# A nanobody against the W27 loop of a DUF488 protein

A tryptophan set in a loop, with arginines and lysines around it, marked the site on the target, a DUF488 domain-containing protein. The binder was a 116-residue nanobody. All structures and binding effects were computed rather than measured, and may be mistaken.

Target sequence: MSEIRIKRVYDAPAGDDGYRVLVDRLWPRGISKERAVLDDWWKDIAPSPELRKWFGHEPERFAEFAEKYRAELSTGTAAPARMRDAAAHLGAGENVTLLYGAKDPKFNQAYVLRDWMGANMTKA

Starting nanobody: EVQLVESGGGLVQPGRSLTLSCAASGFTVDDYNMGWYRQAPGKQRELVAAIDDLWPSYADSVKGRFTISRDNAKNSIYLQMNSLRPEDTALYYCAADYGDDPPGYWGQGTQVTVSS

In silico complex, binder last:
Amino acid sequence: MSEIRIKRVYDAPAGDDGYRVLVDRLWPRGISKERAVLDDWWKDIAPSPELRKWFGHEPERFAEFAEKYRAELSTGTAAPARMRDAAAHLGAGENVTLLYGAKDPKFNQAYVLRDWMGANMTKA
Amino acid sequence: EVQLVESGGGLVQPGRSLTLSCAASGFTVDDYNMGWYRQAPGKQRELVAAIDDLWPSYADSVKGRFTISRDNAKNSIYLQMNSLRPEDTALYYCAADYGDDPPGYWGQGTQVTVSS
């Protein structure tokens, strides 16, 4: 059925991407809005600038990064609205694809966000 | 239509200071990686300073002397240049990472000349 997916913003859009949402705080380098083909940009759900800078995409820091980012999602104010947006698209039978700029397909914030959203939708 | 307009360049003596300004329109500077680049006569354009949503970074040749900053209310970035040297002489450009070729958009530049 419909699901939440992650995908690099540089990868070509696919017909089954559904609702395409950028989850980086800053616009990714080297891509135009025309190529990105976004439906939305959830700047406010991205990790805080301080956490992002501390992480620096260092794989050895990822476990602690994920823990801290989950804490930001759980205690911040942005996640409820974005969860409702995702739920509406999933409920209509549309996939939700979280787009990110980072090169690492596992050690990035979109990976953490997808898993967090999945776990927190089932708690409702 | 994206516009970047630099100002503040001029002729100054070594050891003096200048502040460059870059006013942006067509996008919000807080949403993009922004930077200052320079091109000396006969040289390639080089990154001088960059700023994201929190942290600046600098070329080694300007660390401790130059400071990049952002004013979101004026949708502008600045480059404070202290202790200027003759080798800082260049055409200085404001740039934003906007589009398929980073940096994707440039201003027209402002000339800085450091001479006795």
């Amino acid at each position: 059925m419909s699901e939440i997916r992650i995908k690099r913003v540089y990868d070509a859009p696919a017909g089954d991407d559904g609702y395409r949402v950028l989850v980086d705080r800053l616009w990714p380098r080297g891509i135009s809005k025309e190529r990105a083909v976004l439906d939305d940009w959830w700047k406010d759900i991205a990790p805080s600038p301080e956490l992002r800078k501390w992480f620096g995409h260092e794989p050895e820091r990822f476990a602690e990064f994920a823990e801290k980012y989950r804490a930001e999602l759980s205690t911040g104010t942005a996640a409820p609205a974005r969860m409702r947006d995702a739920a509406a698209h999933l409920g209509a039978g549309e996939n939700v694809t979280l787009l990110y700029g980072a090169k690492d397909p596992k050690f990035n914030q979109a990976y953490v966000l997808r898993d967090w959203m999945g776990a927190n939708m089932t708690k409702a | 239509e994206v516009q970047l307009v630099e100002s503040g360049g001029g002729l100054v003596q070594p050891g003096r200071s200048l502040t460059l300004s870059c006013a942006a329109s067509g996008f919000t500077v807080d949403d993009y990686n922004m930077g200052w680049y320079r091109q000396a006569p006969g040289k390639q354009r080089e990154l001088v300073a960059a700023i994201d949503d929190l942290w600046p970074s600098y070329a080694d040749s300007v660390k401790g002397r130059f400071t990049i900053s952002r004013d979101n209310a004026k949708n502008s970035i600045y480059l404070q240049m202290n202790s200027l040297r003759p080798e800082d002489t260049a055409l200085y450009y404001c740039a934003a990472d906007y589009g398929d070729d980073p940096p994707g958009y440039w201003g027209q530049g402002t000339q800085v000349t450091v001479s006795s």

Numbering ran sequentially along each chain, with no antibody scheme. Each variant carried substitutions in the template, the best nanobody up to that point.

## CDR contacts along the target's loop and helices

L54V/D97Y/G99S had diminished predicted affinity versus the template. Binder Y97 still lay against target R29 but could not form the aspartate's salt bridge, and binder D31 lost its bridge to target R25. V54 exchanged target E50 for K53, while S99 kept the backbone hydrogen bond to target I31. The lost charge pairs were the likeliest cost.

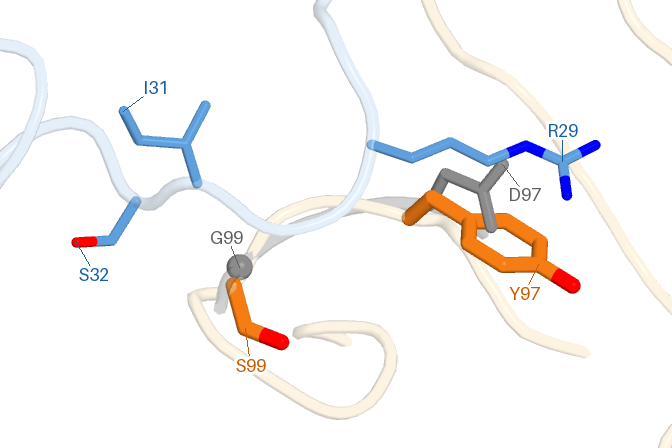
D97Y and G99S beside target R29, I31 and S32, with old side chains gray, new ones orange and target residues blue. The close-ups each come from a single predicted structure, whose polar contacts are dashed; only those that persist from model to model count as bonds in the text.

For D31S/Y32R/D100Y, the predicted call was greatly reduced binding. In the template, binder D31 paired with target R25 and K43, Y32 rested on target W27, and D100 paired with target R35. The variant could not be placed reliably, perhaps because it removed two acids and added a base opposite a positive surface.

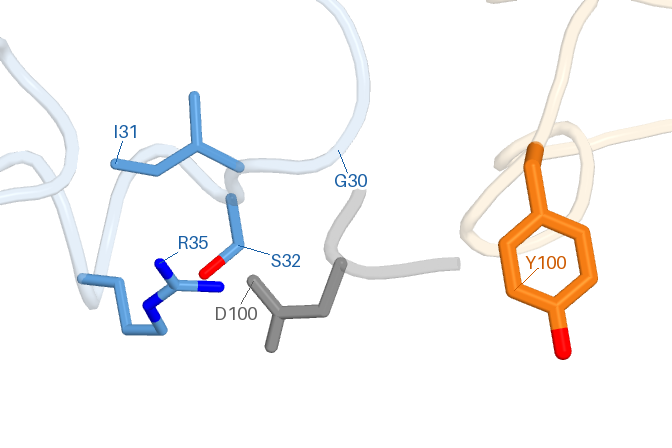
D100Y, laid onto the template's pose, near target G30, I31, S32 and R35.

The computed binding verdict on W55Y/D97Y was much worse. Binder W55 had leaned on target K53, and D97 had paired with target R29. No dependable pose emerged to show what either tyrosine did instead.

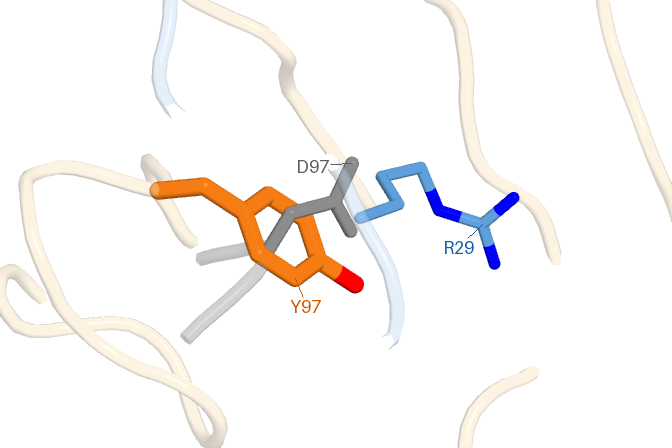
D97Y beside target R29.

W55G/P103F, compared with the template, was predicted to enhance affinity and was carried forward. Glycine gave up the packing on target K53, and F103 only grazed target R29, where proline had made no steady contact. Binder L54 traded target E50 for R52, while binder D52 lost its bridge to target K53. These contacts did not readily explain the gain.

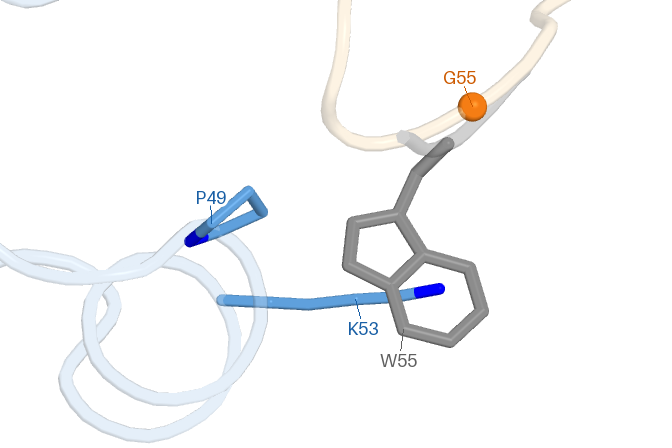
W55G near target P49 and K53.

N33R/D97N/F103E improved modelled affinity and became the template. Binder residue 33, formerly against target R29, now packed on L26 and hydrogen-bonded to the W27 backbone, though its charge lay near R29. N97 exchanged a salt bridge for hydrogen bonds to the backbone of target W27 and P28, and E103 settled along target G30, I31 and S32. Together with new contacts from binder D101, this hold on the loop may have outweighed the hydrogen bonds lost by binder G99 and D100.

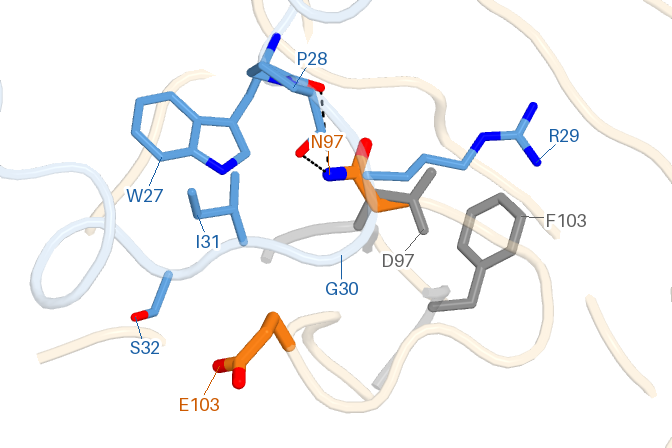
D97N and F103E along the target loop from W27 to S32.

For D30L/D31N/D53L, the prediction was a large reduction in binding. The three aspartates had formed salt bridges with target R25, K43 and R52, and no trustworthy pose was found without them. Lost charge complementarity was a plausible cause, although no single substitution could be blamed.

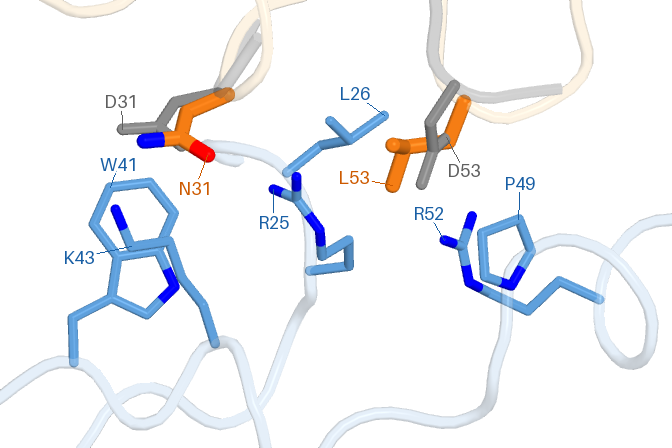
D31N and D53L, laid onto the template's pose, among target R25, W41, K43, P49 and R52.

## CDR2 at the target's P49 helix, CDR3 at the loop

Predicted binding worsened with G55W/E103F. Unlike glycine, the restored tryptophan packed on target P49, E50 and K53, while F103 touched the same loop residues as the glutamate. However, binder D52 left target L26, and N97 lost its hydrogen bond to target W27. The added bulk may have disturbed contacts elsewhere.

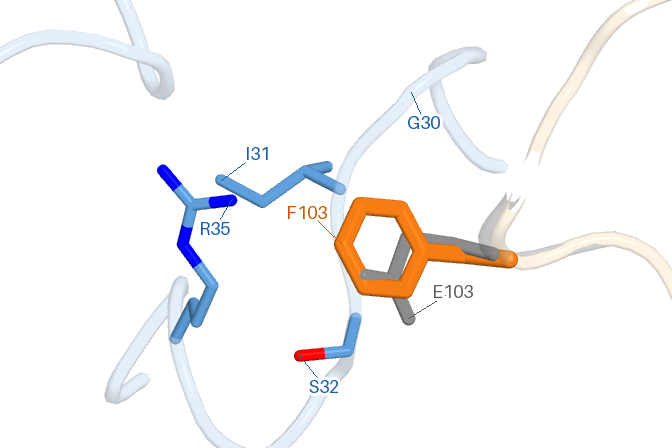
E103F beside target G30, I31, S32 and R35.

L54I/N97D was expected to enhance affinity relative to the template, and replaced it. The branched isoleucine kept leucine's contacts with target P49 and R52 and also reached K53. D97 lay against target R29 without the asparagine's hydrogen bonds, and binder D101 and E103 lost some loop contacts. In return, binder G99 and D100 regained their hydrogen bonds to target I31 and S32. Either the helix packing or the reseated CDR3 could have supplied the gain.

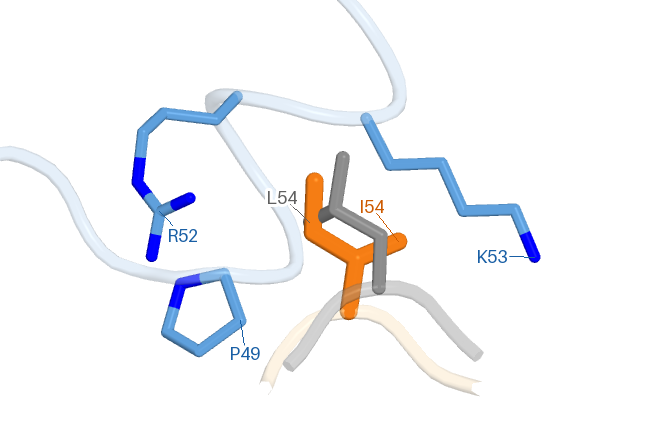
L54I against target P49, R52 and K53.

D52E/I54V left computed affinity far below the template's. The longer E52 still touched target L26, but the smaller V54 lost target P49 and R52, keeping only K53. The nanobody shifted, breaking the bridge from binder D53 to target R25 and the bond from G99 to target I31. Even conservative changes in length appeared to upset this fit.

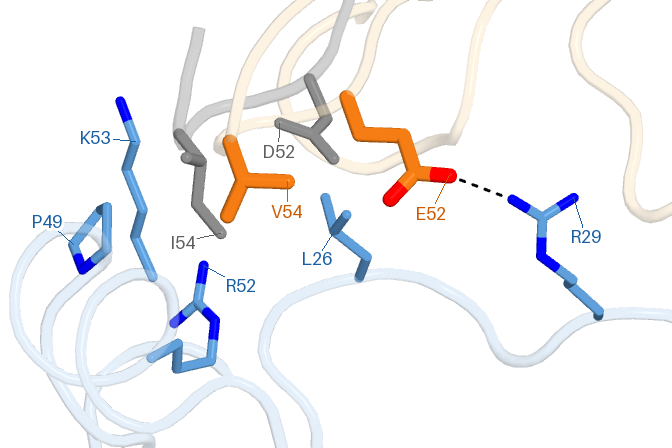
I54V and D52E among target L26, R29, P49, R52 and K53.

The predicted call on D97Q/D100W was sharply reduced binding. Q97 let go of target R29. W100 merely brushed target G30 and I31, whereas the aspartate had hydrogen-bonded to S32 and paired with R35, a double role that an indole could not fill. The backbone bond from binder G99 also disappeared.

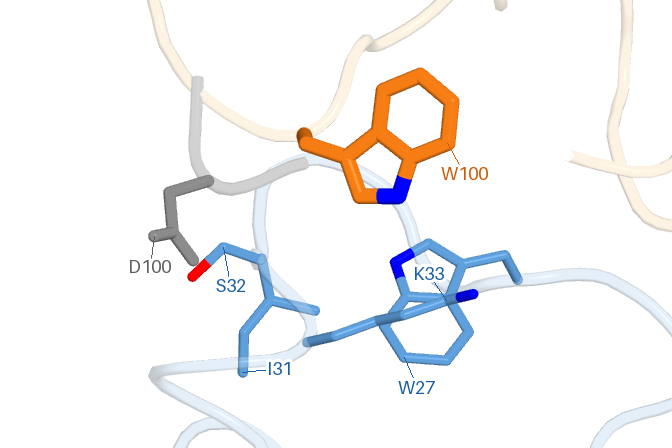
D100W near target W27, I31, S32 and K33, with the old binder laid onto the new pose.

With I54E/G99T, the modelled verdict was much weaker binding. E54 gained a salt bridge to target R52 and a backbone hydrogen bond with K53, but left P49. T99 lost glycine's backbone bond to target I31. Elsewhere, binder D97 gained a bridge to target R29 as D53 lost one to target R25. The new charge pairs apparently could not repay the losses.

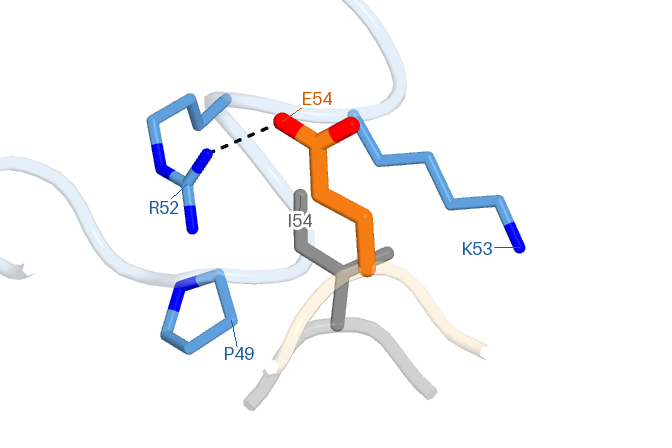
I54E beside target P49, R52 and K53.

## Around target R25 and R35

D30Y/D53W/D100V, set against the template, was predicted to reduce affinity greatly. The substitutions removed carboxylates that had paired with target R25, R52 and R35, and the complex had no reliable pose. Neutral, largely hydrophobic side chains probably made poor partners for these arginines.

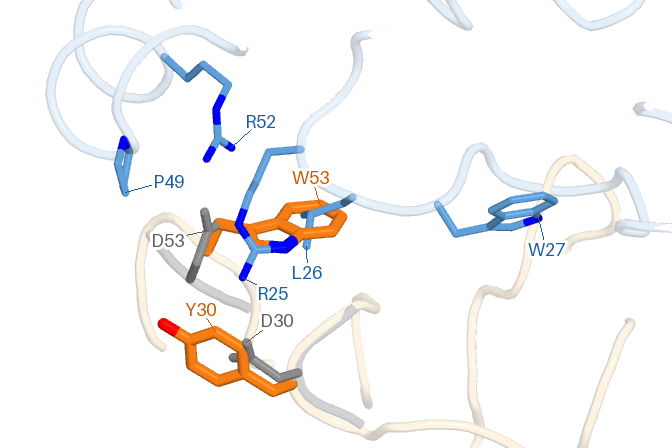
D53W and D30Y, laid onto the template's pose, near target R25, L26, W27, P49 and R52.

Y32W/D100N showed greatly diminished predicted affinity. W32 stayed on target W27 as tyrosine had, but N100 held neither target S32 nor R35. The pose moved, and new contacts from binder G26 and R33 came with losses at binder D52, I54 and G99. Because asparagine nearly matches aspartate in shape, the result suggested that charge mattered at position 100, though W32 may have contributed.

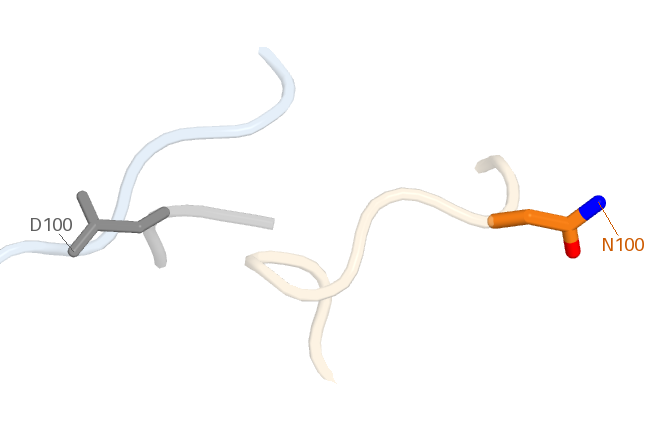
D100N, with the old binder laid onto the new pose and no target residue close enough to draw.

For Y32I/D100L, the computed call was a steep drop in binding. I32 preserved contact with target W27, although without an aromatic ring. L100 only skimmed target G30, I31 and R35, having no polar group to replace the aspartate's hydrogen bonds and salt bridge.

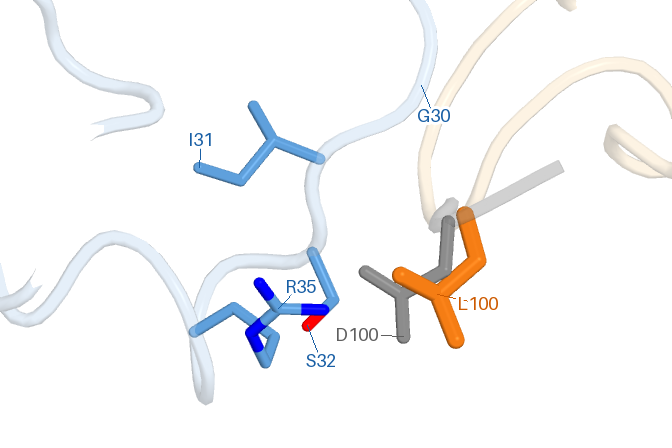
D100L near target G30, I31, S32 and R35.

The predicted binding verdict for D30I/D53W/D101L was far worse. Binder D30 and D53 had both paired with target R25, and D53 also with target R52, whereas D101 had scarcely reached target G30. The first two substitutions therefore seemed more costly, but the variant's pose was too uncertain to confirm this.

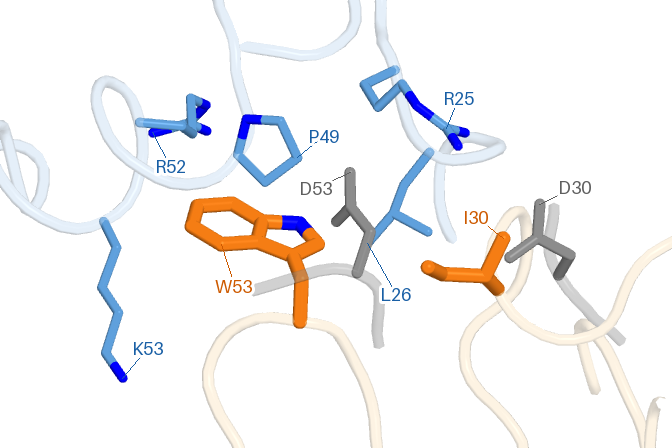
D53W and D30I with target R25, L26, P49, R52 and K53.

D30A/D100M was expected to bind far more weakly than the template. A30 forfeited the bridge to target R25, and M100 lay loosely along the target loop, without the bonds to S32 and R35. Binder D53 also lost target R25, and G99 its backbone bond, suggesting that these polar contacts supported one another.

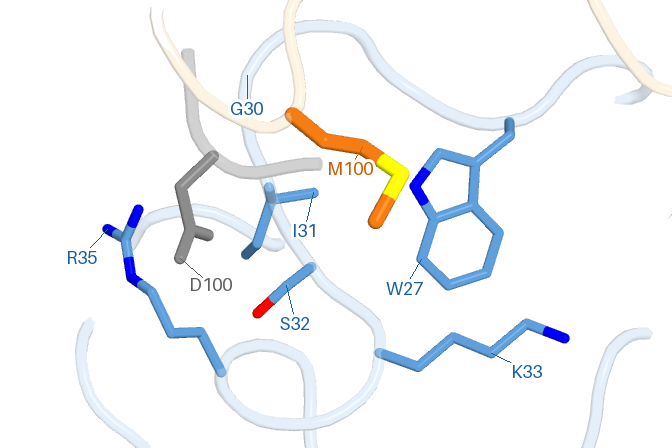
D100M beside target W27, G30, I31, S32, K33 and R35.

D31Y/D100Y gave much lower modelled affinity than the template. Y31 retained the backbone bond to target W27 and the packing on W41 and K43, but lost the salt bridges to R25 and K43. Y100 abandoned target S32 and R35 for glancing contact with K33 and E34. Aromatic packing seemed a poor replacement for charge pairing.

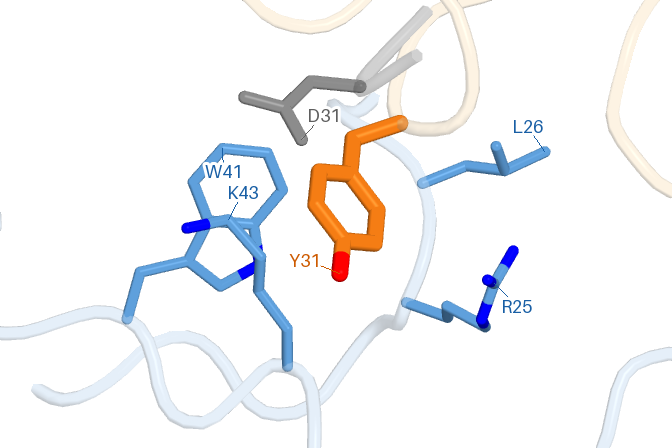
D31Y among target R25, L26, W41 and K43.

For D30W/G99A, the prediction was strongly reduced binding. W30 made only faint contact with target R25 and L26 in place of a salt bridge, and A99 lost the backbone bond to target I31. New contacts from binder D97 to target R29 and from Y98 to target W27 apparently did not compensate.

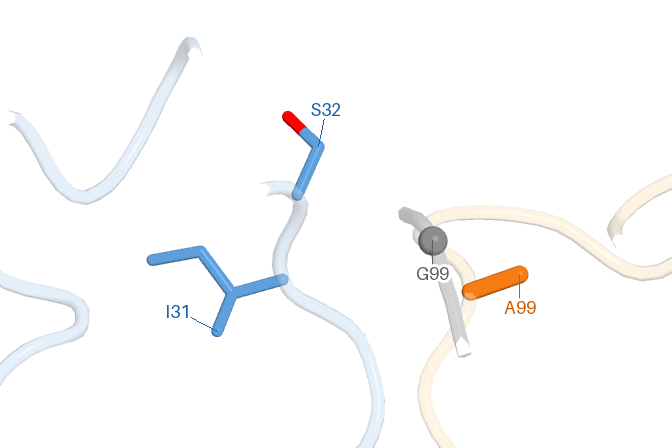
G99A beside target I31 and S32.

## The interface as a whole

The best design was the template produced by L54I/N97D, which differed from the start by N33R/L54I/W55G/P103E. Its predicted binding was far better than that of the starting nanobody, and its interface was modelled with confidence.

Final nanobody: EVQLVESGGGLVQPGRSLTLSCAASGFTVDDYRMGWYRQAPGKQRELVAAIDDIGPSYADSVKGRFTISRDNAKNSIYLQMNSLRPEDTALYYCAADYGDDPEGYWGQGTQVTVSS

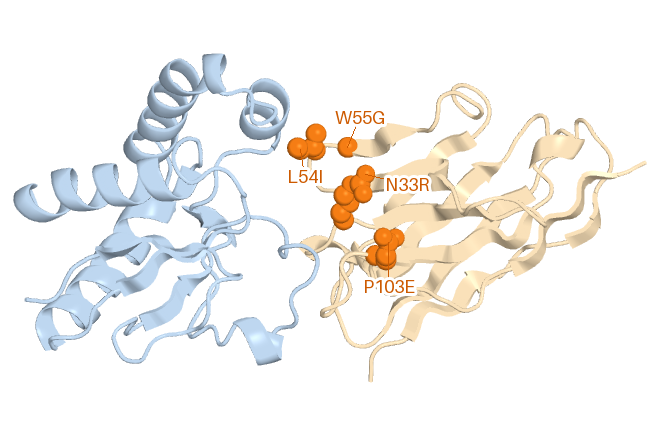
The whole final complex, with the target pale blue, the binder pale orange and side chains that differ from the start as orange spheres.

The predictions favored an acidic binder face against this basic site. Binder D30, D31 and D53 converged on target R25, with D31 also reaching target K43 and D53 target R52, while D100 engaged target S32 and R35. Every variant that replaced any of these four aspartates fared far worse, although none was replaced alone. Backbone hydrogen bonds joined binder D31 to target W27 and binder G99 to target I31. Glycine looked safest at 99: serine kept that bond in an earlier template, but the alanine and threonine variants lost it.

Around these anchors, the predictions favored binder Y32 on target W27, D52 on target L26, D97 against target R29, and isoleucine at 54 against the target's P49 helix. Binder R33, G55 and E103 belonged to the preferred combination, though their separate contributions were unresolved. The changes to avoid were exchanging the anchoring aspartates for neutral or bulky residues, restoring aromatics at 55 and 103 together, and lengthening residue 52 while shortening residue 54.